The target is a Trm112p-like protein from Bacteroidota.

Target sequence: MRMETIAKLCCPFDKEELDLTILSQDLSGNVLEGILHCKTCKRIYPIIKGIPIMSPDEYREKKYEQPMLDAFAERGKLLVRSK

Starting minibinder sequence: SNYLFDLPEKDAKKIAKHNKKPLKKMLKLIKEYLDSDEPSEKKLEKAFRKEAKKIMKSPGGKEFKKVVDKFDKDDGDFIGIYAFVNYLMKYMNQ

Structure prediction before any mutation:
Amino acid sequence: MRMETIAKLCCPFDKEELDLTILSQDLSGNVLEGILHCKTCKRIYPIIKGIPIMSPDEYREKKYEQPMLDAFAERGKLLVRSK
Amino acid sequence: SNYLFDLPEKDAKKIAKHNKKPLKKMLKLIKEYLDSDEPSEKKLEKAFRKEAKKIMKSPGGKEFKKVVDKFDKDDGDFIGIYAFVNYLMKYMNQ
């Protein structure tokens, strides 16, 4: 996902701005793994294989999201107060 | 900037209600991409744009096309179109 694309996105639930945490990028600077976070409603929309998972809850699949969220939590422990 | 919300909610509901089949197909294409051992963004984009053309021919399709064209004009990134499609999916069952 391009950084320019992120500027065009907002929270699909409350239309508020999203904060980005980058976990990985390709050589061109495209985000491959990351977290979009709405500070207003506290919802989290992971970026997996360059795809932001922003579907309504009934169409979200934990099998795609949970491994990344678990890896993200482990990185946070290693970085102490990184988040 | 927030192209997802340049579209009035009334138009988003109209597009979603008339296009359940292509919207569900788009969701399936993403699922297949995420499951693939050899994912191809090029193939995903091609299949995605085929479904988007069906939506453009439907009721509300002109408004849908205006949003798609904004994403194409600035960076040509179908990921923005996909994010917009996810927003529309919230209205499919209303």

Nothing here rests on measurement; every structure and every effect on binding is predicted.

Carrying p.Met92Tyr, the binder is predicted to bind like the reference, the best design so far, which in this first round is the starting sequence. Met92, in the binder's fourth helix, rests against target Tyr59, whereas the new tyrosine only grazes it. The added ring brings no evident benefit, and methionine stays.

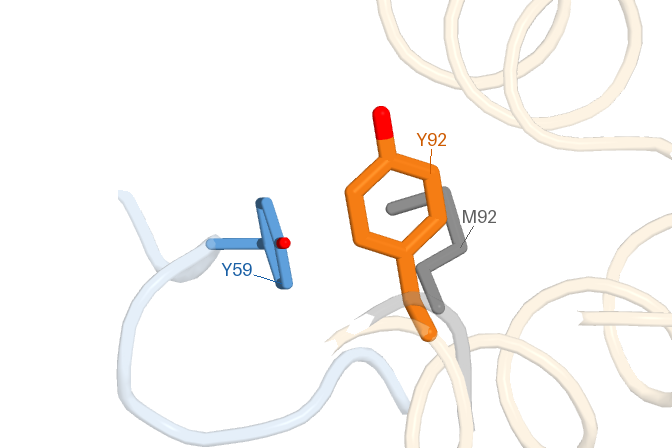
Replacement p.Met92Tyr beside target Tyr59, with the old side chain gray, the new one orange and the target blue. Only one of the repeated predictions is pictured each time, with dashes for its possible hydrogen bonds; only those that persist from model to model count as bonds in the text.

With p.Tyr3Phe, the binder is expected to engage the target as before. Either ring in this amino-terminal loop lies against target Lys8. A main-chain hydrogen bond to Lys8 disappears, while binder Asp77 gains one to the backbone of target Arg2. The tyrosine hydroxyl seems dispensable, but a tie leaves the reference unchanged.

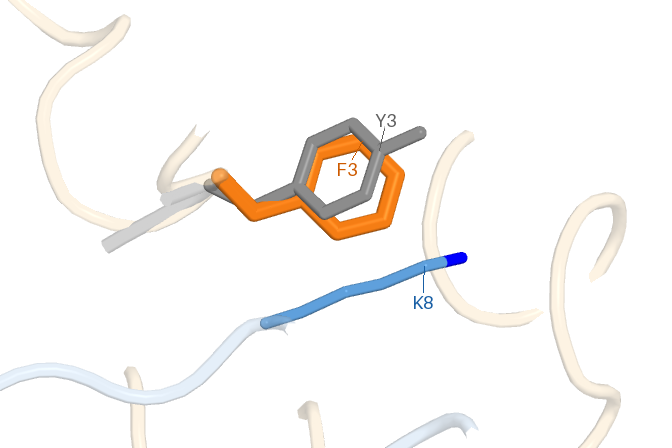
Replacement p.Tyr3Phe beside target Lys8.

Checked in silico, p.Asp74Asn looks like an even trade. Asp74, in a binder loop, forms a salt bridge with target Lys8, which the neutral amide hardly reaches. This charge pair apparently contributes little on balance.

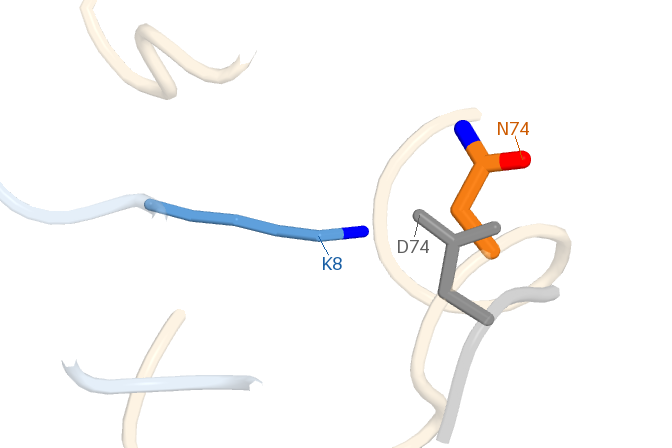
Replacement p.Asp74Asn with target Lys8.

In the p.Asp35Tyr variant, predicted recognition of the target matches that of the reference. This first-helix position stays against target Tyr64, but its hydrogen bond moves from Tyr64 to target Glu61. Binder Leu34 and Asp75 gain contacts with target Ile53 and Arg2, respectively, while binder Tyr33 loses its bond to the backbone of target Lys49. Gains and losses may cancel.

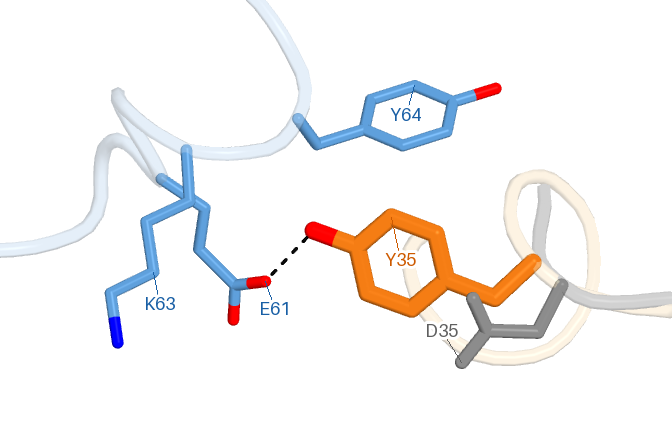
Replacement p.Asp35Tyr with target Glu61, Lys63 and Tyr64.

The p.Phe71Pro variant's modelled grip on the target is no tighter or looser than before. Phe71, in the binder's third helix, leans on target Lys8, while proline makes no lasting target contact. The aromatic contact therefore seems unnecessary, although proline is not carried forward.

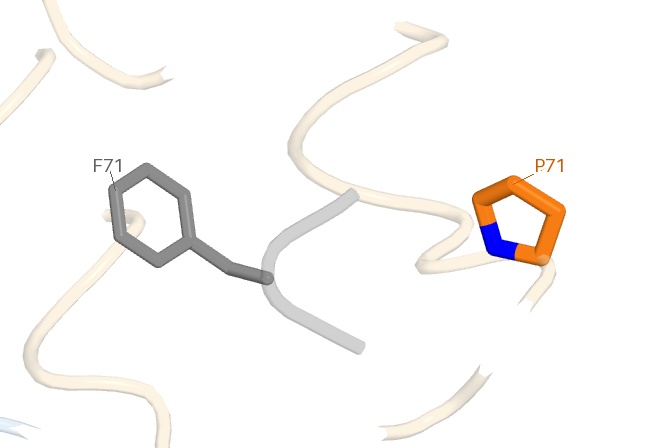
Replacement p.Phe71Pro, with the old binder laid onto the new pose.

If p.Leu27Val is made, binding is expected to be comparable. Leu27, in the binder's first helix, reaches target Tyr59, and the shorter valine does not hold that contact. As at binder position 92, reduced contact with this tyrosine has no clear cost.

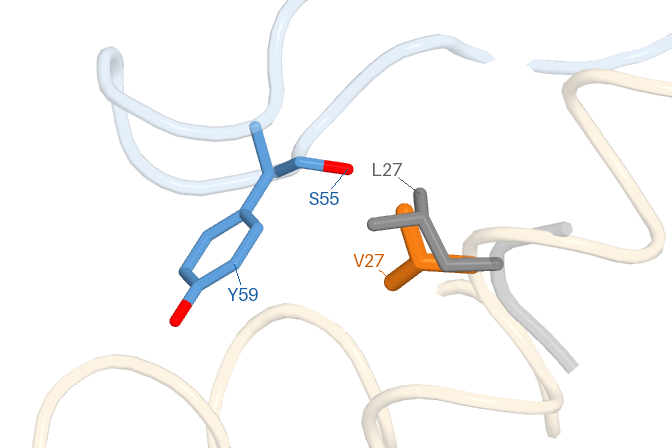
Replacement p.Leu27Val with target Ser55 and Tyr59.

Carrying p.Lys31Glu, the binder is computed to bind much like the reference. This first-helix charge reversal turns a salt bridge with target Glu61 into a close pairing of negative charges. The expected repulsion may be offset by a new backbone hydrogen bond to target Tyr64 and by binder Tyr87 settling against target Pro12. Lysine stays.

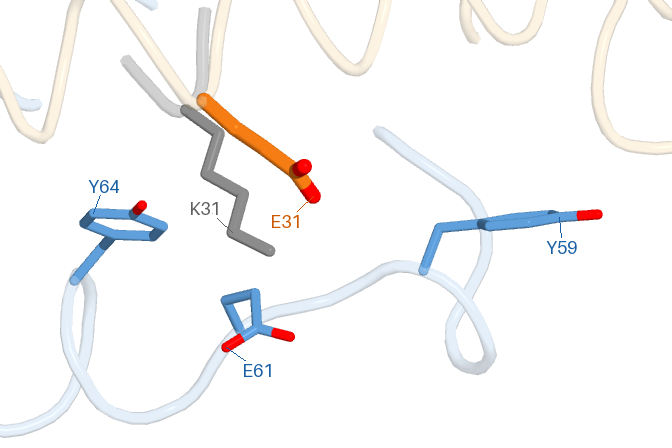
Replacement p.Lys31Glu with target Tyr59, Glu61 and Tyr64.

With p.Tyr33Asp, the binder is now predicted to bind the target less readily. Tyr33, in the binder's first helix, lies across target Lys49 and Ile51 and hydrogen-bonds to the Lys49 backbone. Aspartate scarcely reaches either residue. A short, charged side chain probably cannot supply the nonpolar surface or the reach of the tyrosine, which is retained.

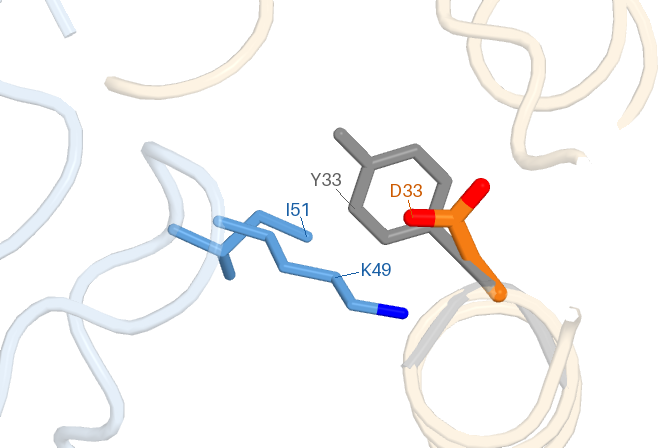
Replacement p.Tyr33Asp with target Lys49 and Ile51.

Checked by computation, p.Leu34Arg looks neutral. At this first-helix position, arginine preserves leucine's contact with target Ile48 and its backbone hydrogen bond to target Lys49. It gives up packing against Lys49, meets target Tyr64 and forms a salt bridge with target Glu61. Other contacts also shift, with binder Asp35 leaving Tyr64, for example. Arginine's aliphatic stem may stand in for leucine, but the added salt bridge yields no net advantage.

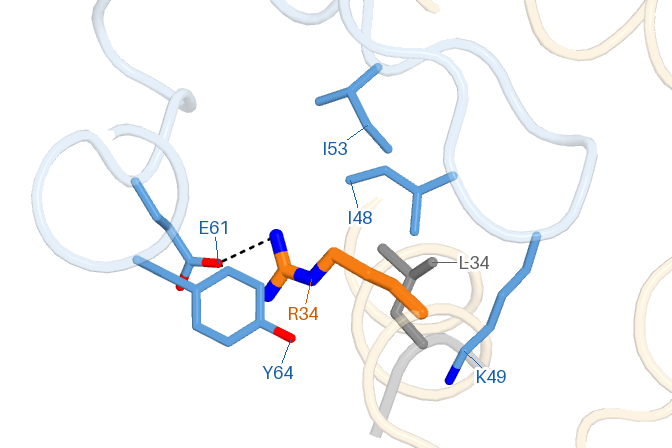
Replacement p.Leu34Arg with target Ile48, Lys49, Ile53, Glu61 and Tyr64.

In the p.Lys42Glu variant, modelled recognition is about equal to that of the reference. Neither residue at this second-helix position keeps contact with the target, which may be why the charge reversal is tolerated.

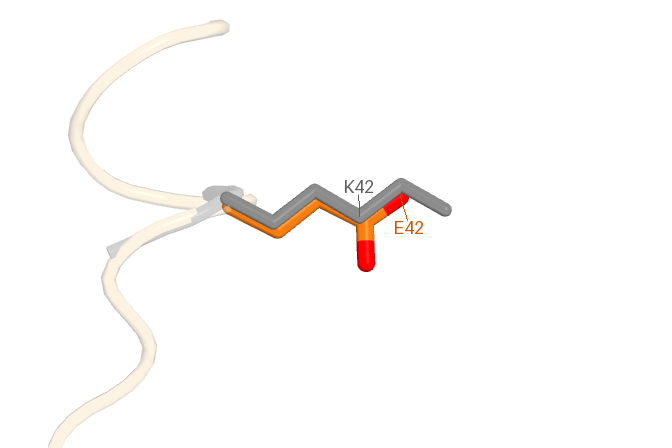
Replacement p.Lys42Glu, with no target residue close enough to draw.

The p.Tyr82Val variant's predicted grip on the target is tighter than before. Tyr82, in the binder's fourth helix, presses against target Ile51, which valine only brushes. Elsewhere, binder Asp77 gains a salt bridge with target Lys8, and binder Asn86 loses a hydrogen bond to target Ser55. Removing the bulky ring may let the partners settle together more comfortably, though the contacts alone do not establish this. The variant becomes the reference.

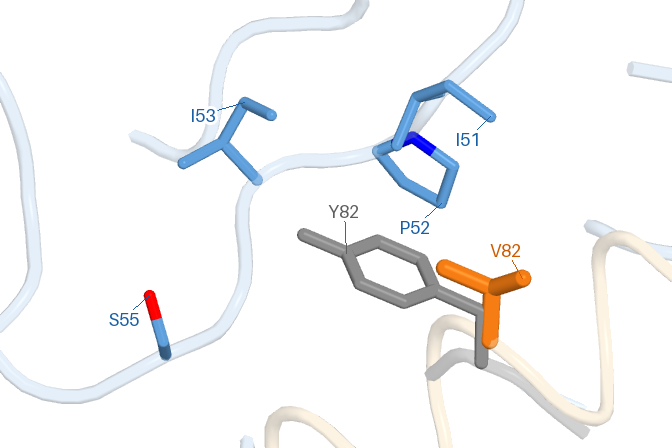
Replacement p.Tyr82Val with target Ile51, Pro52, Ile53 and Ser55.

If p.Phe71Leu is added, binding is expected to be better. Leucine only skims target Lys8, where the phenylalanine rests. Binder Phe5 gains contact with target Met54, while binder Asp35 loses a salt bridge with target Lys63 and binder Asp74 stops packing against Lys8. Since proline also removes the ring without helping, leucine may suit the third helix better than either alternative. It joins Val82 in the reference.

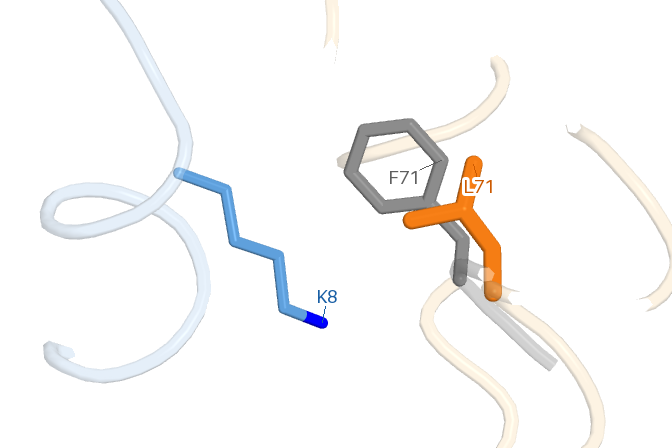
Replacement p.Phe71Leu beside target Lys8.

Carrying p.Leu4Ile, the binder is predicted to bind like this updated reference. Both isomers in the amino-terminal loop lie against target Lys8 and share a main-chain hydrogen bond with it. Where the side chain branches seems unimportant, and leucine stays.

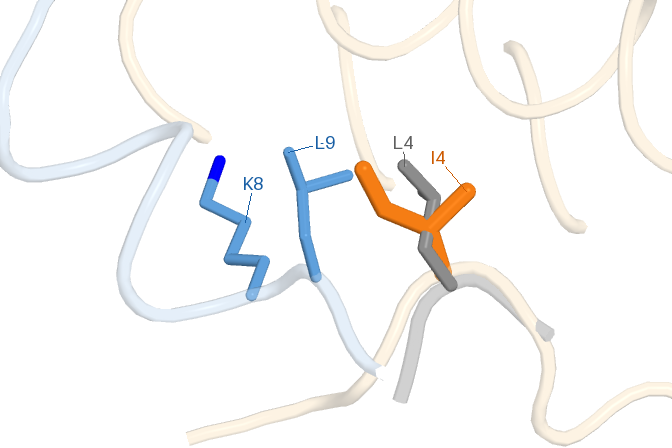
Replacement p.Leu4Ile with target Lys8 and Leu9.

With p.Asn86Gln, the modelled binder now engages the target more readily. Both amides, on the fourth helix, sit against target Met54 and Ser55 and hydrogen-bond to the backbone of target Pro52. Glutamine also bonds to the backbones of Met54 and Ser55, and binder Leu34 gains contact with target Ile53. The extra methylene probably brings the amide within reach of more of this loop's main chain. Gln86 enters the reference.

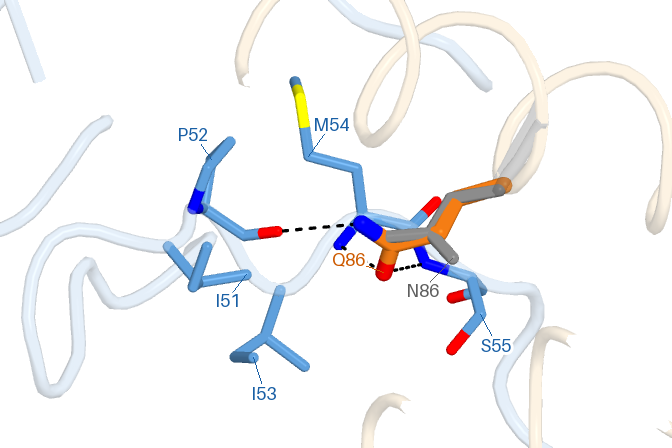
Replacement p.Asn86Gln with target residues Ile51 through Ser55.

Checked in silico, p.Leu4Gly looks like a step down in binding. Glycine loses both the packing and the main-chain hydrogen bond with target Lys8, and neighbouring binder Phe5 loses its packing against target Lys15. Because isoleucine serves as well as leucine, a sizeable aliphatic side chain may steady a loop that glycine leaves too flexible. Leucine is kept.

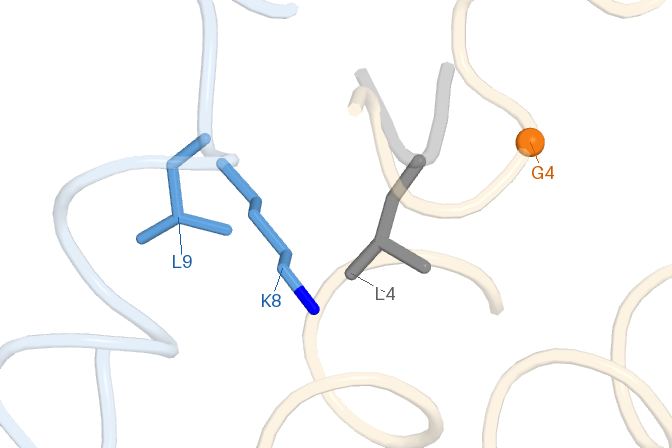
Replacement p.Leu4Gly with target Lys8 and Leu9.

In the p.Lys62Asp variant, computed recognition is on a par with that of the reference. This third-helix position makes no persistent target contact with either charge, consistent with the lack of effect.

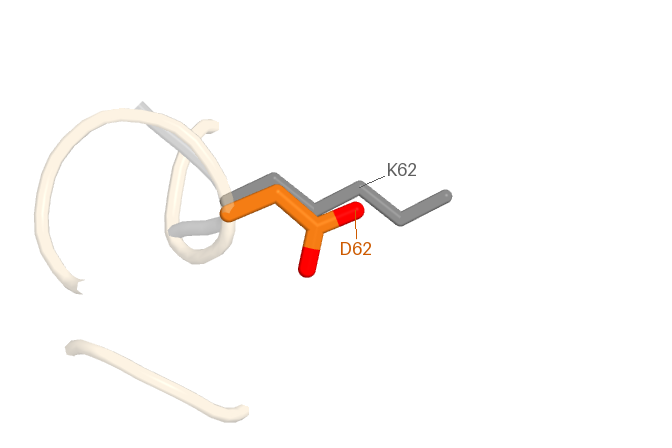
Replacement p.Lys62Asp, with no target residue close enough to draw.

The p.Asp75Gly variant's predicted grip is about as firm as before. Asp75, in a binder loop, holds target Arg2 through a salt bridge and a backbone hydrogen bond. Glycine loses both, and binder Phe5 no longer rests on target Lys15. The contacts do not explain why these losses are tolerated. Aspartate stays.

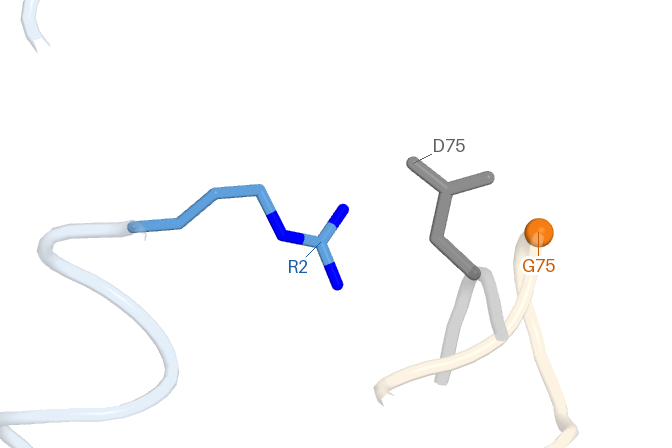
Replacement p.Asp75Gly beside target Arg2.

If p.Asp11Glu is made, binding is predicted to be comparable. The replacement lengthens a first-helix side chain without changing its charge, and neither version has a stable contact with the target. The reference stands.

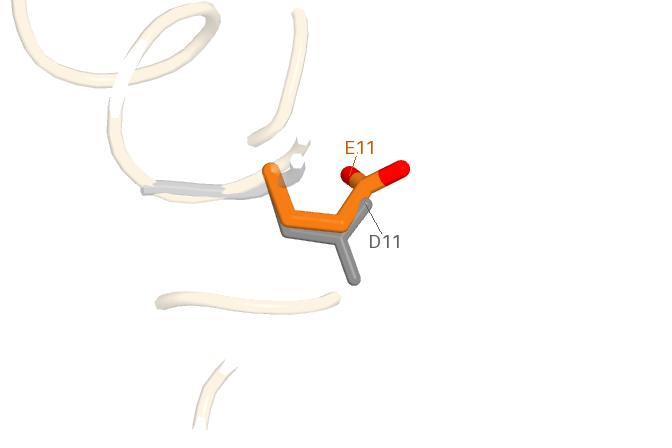
Replacement p.Asp11Glu, with no target residue close enough to draw.

The best design of the series combines p.Phe71Leu, p.Tyr82Val and p.Asn86Gln. It is predicted to bind far better than the starting sequence, and its interface is modelled with confidence.

Final minibinder sequence: SNYLFDLPEKDAKKIAKHNKKPLKKMLKLIKEYLDSDEPSEKKLEKAFRKEAKKIMKSPGGKEFKKVVDKLDKDDGDFIGIVAFVQYLMKYMNQ

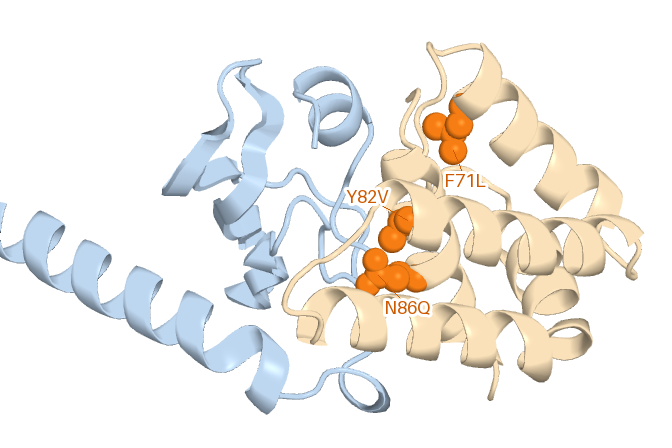
The final complex, with the target pale blue, the binder pale orange and the side chains that differ from the start as orange spheres.

The predictions favor a binder that engages both the target loop from Ile48 to Pro56 and the stretch from Lys8 to Lys15. Against the former, they favor tyrosine at binder position 33, covering target Lys49 and Ile51, and glutamine at 86, long enough to bond with the backbone of target Pro52, Met54 and Ser55. Against the latter, they favor leucine or isoleucine at binder position 4, beside target Lys8. Binder Phe5 and Ile79 also provide nonpolar contacts, although neither is tested by replacement.

More direct contact is not always preferred: the models favor valine over tyrosine at binder position 82, and leucine over phenylalanine or proline at 71. The salt bridges from binder positions 31, 74 and 75 each appear dispensable when removed singly, and charge reversals away from the interface bring no evident gain. What the predictions advise against is a short acidic side chain at binder position 33 and glycine at position 4.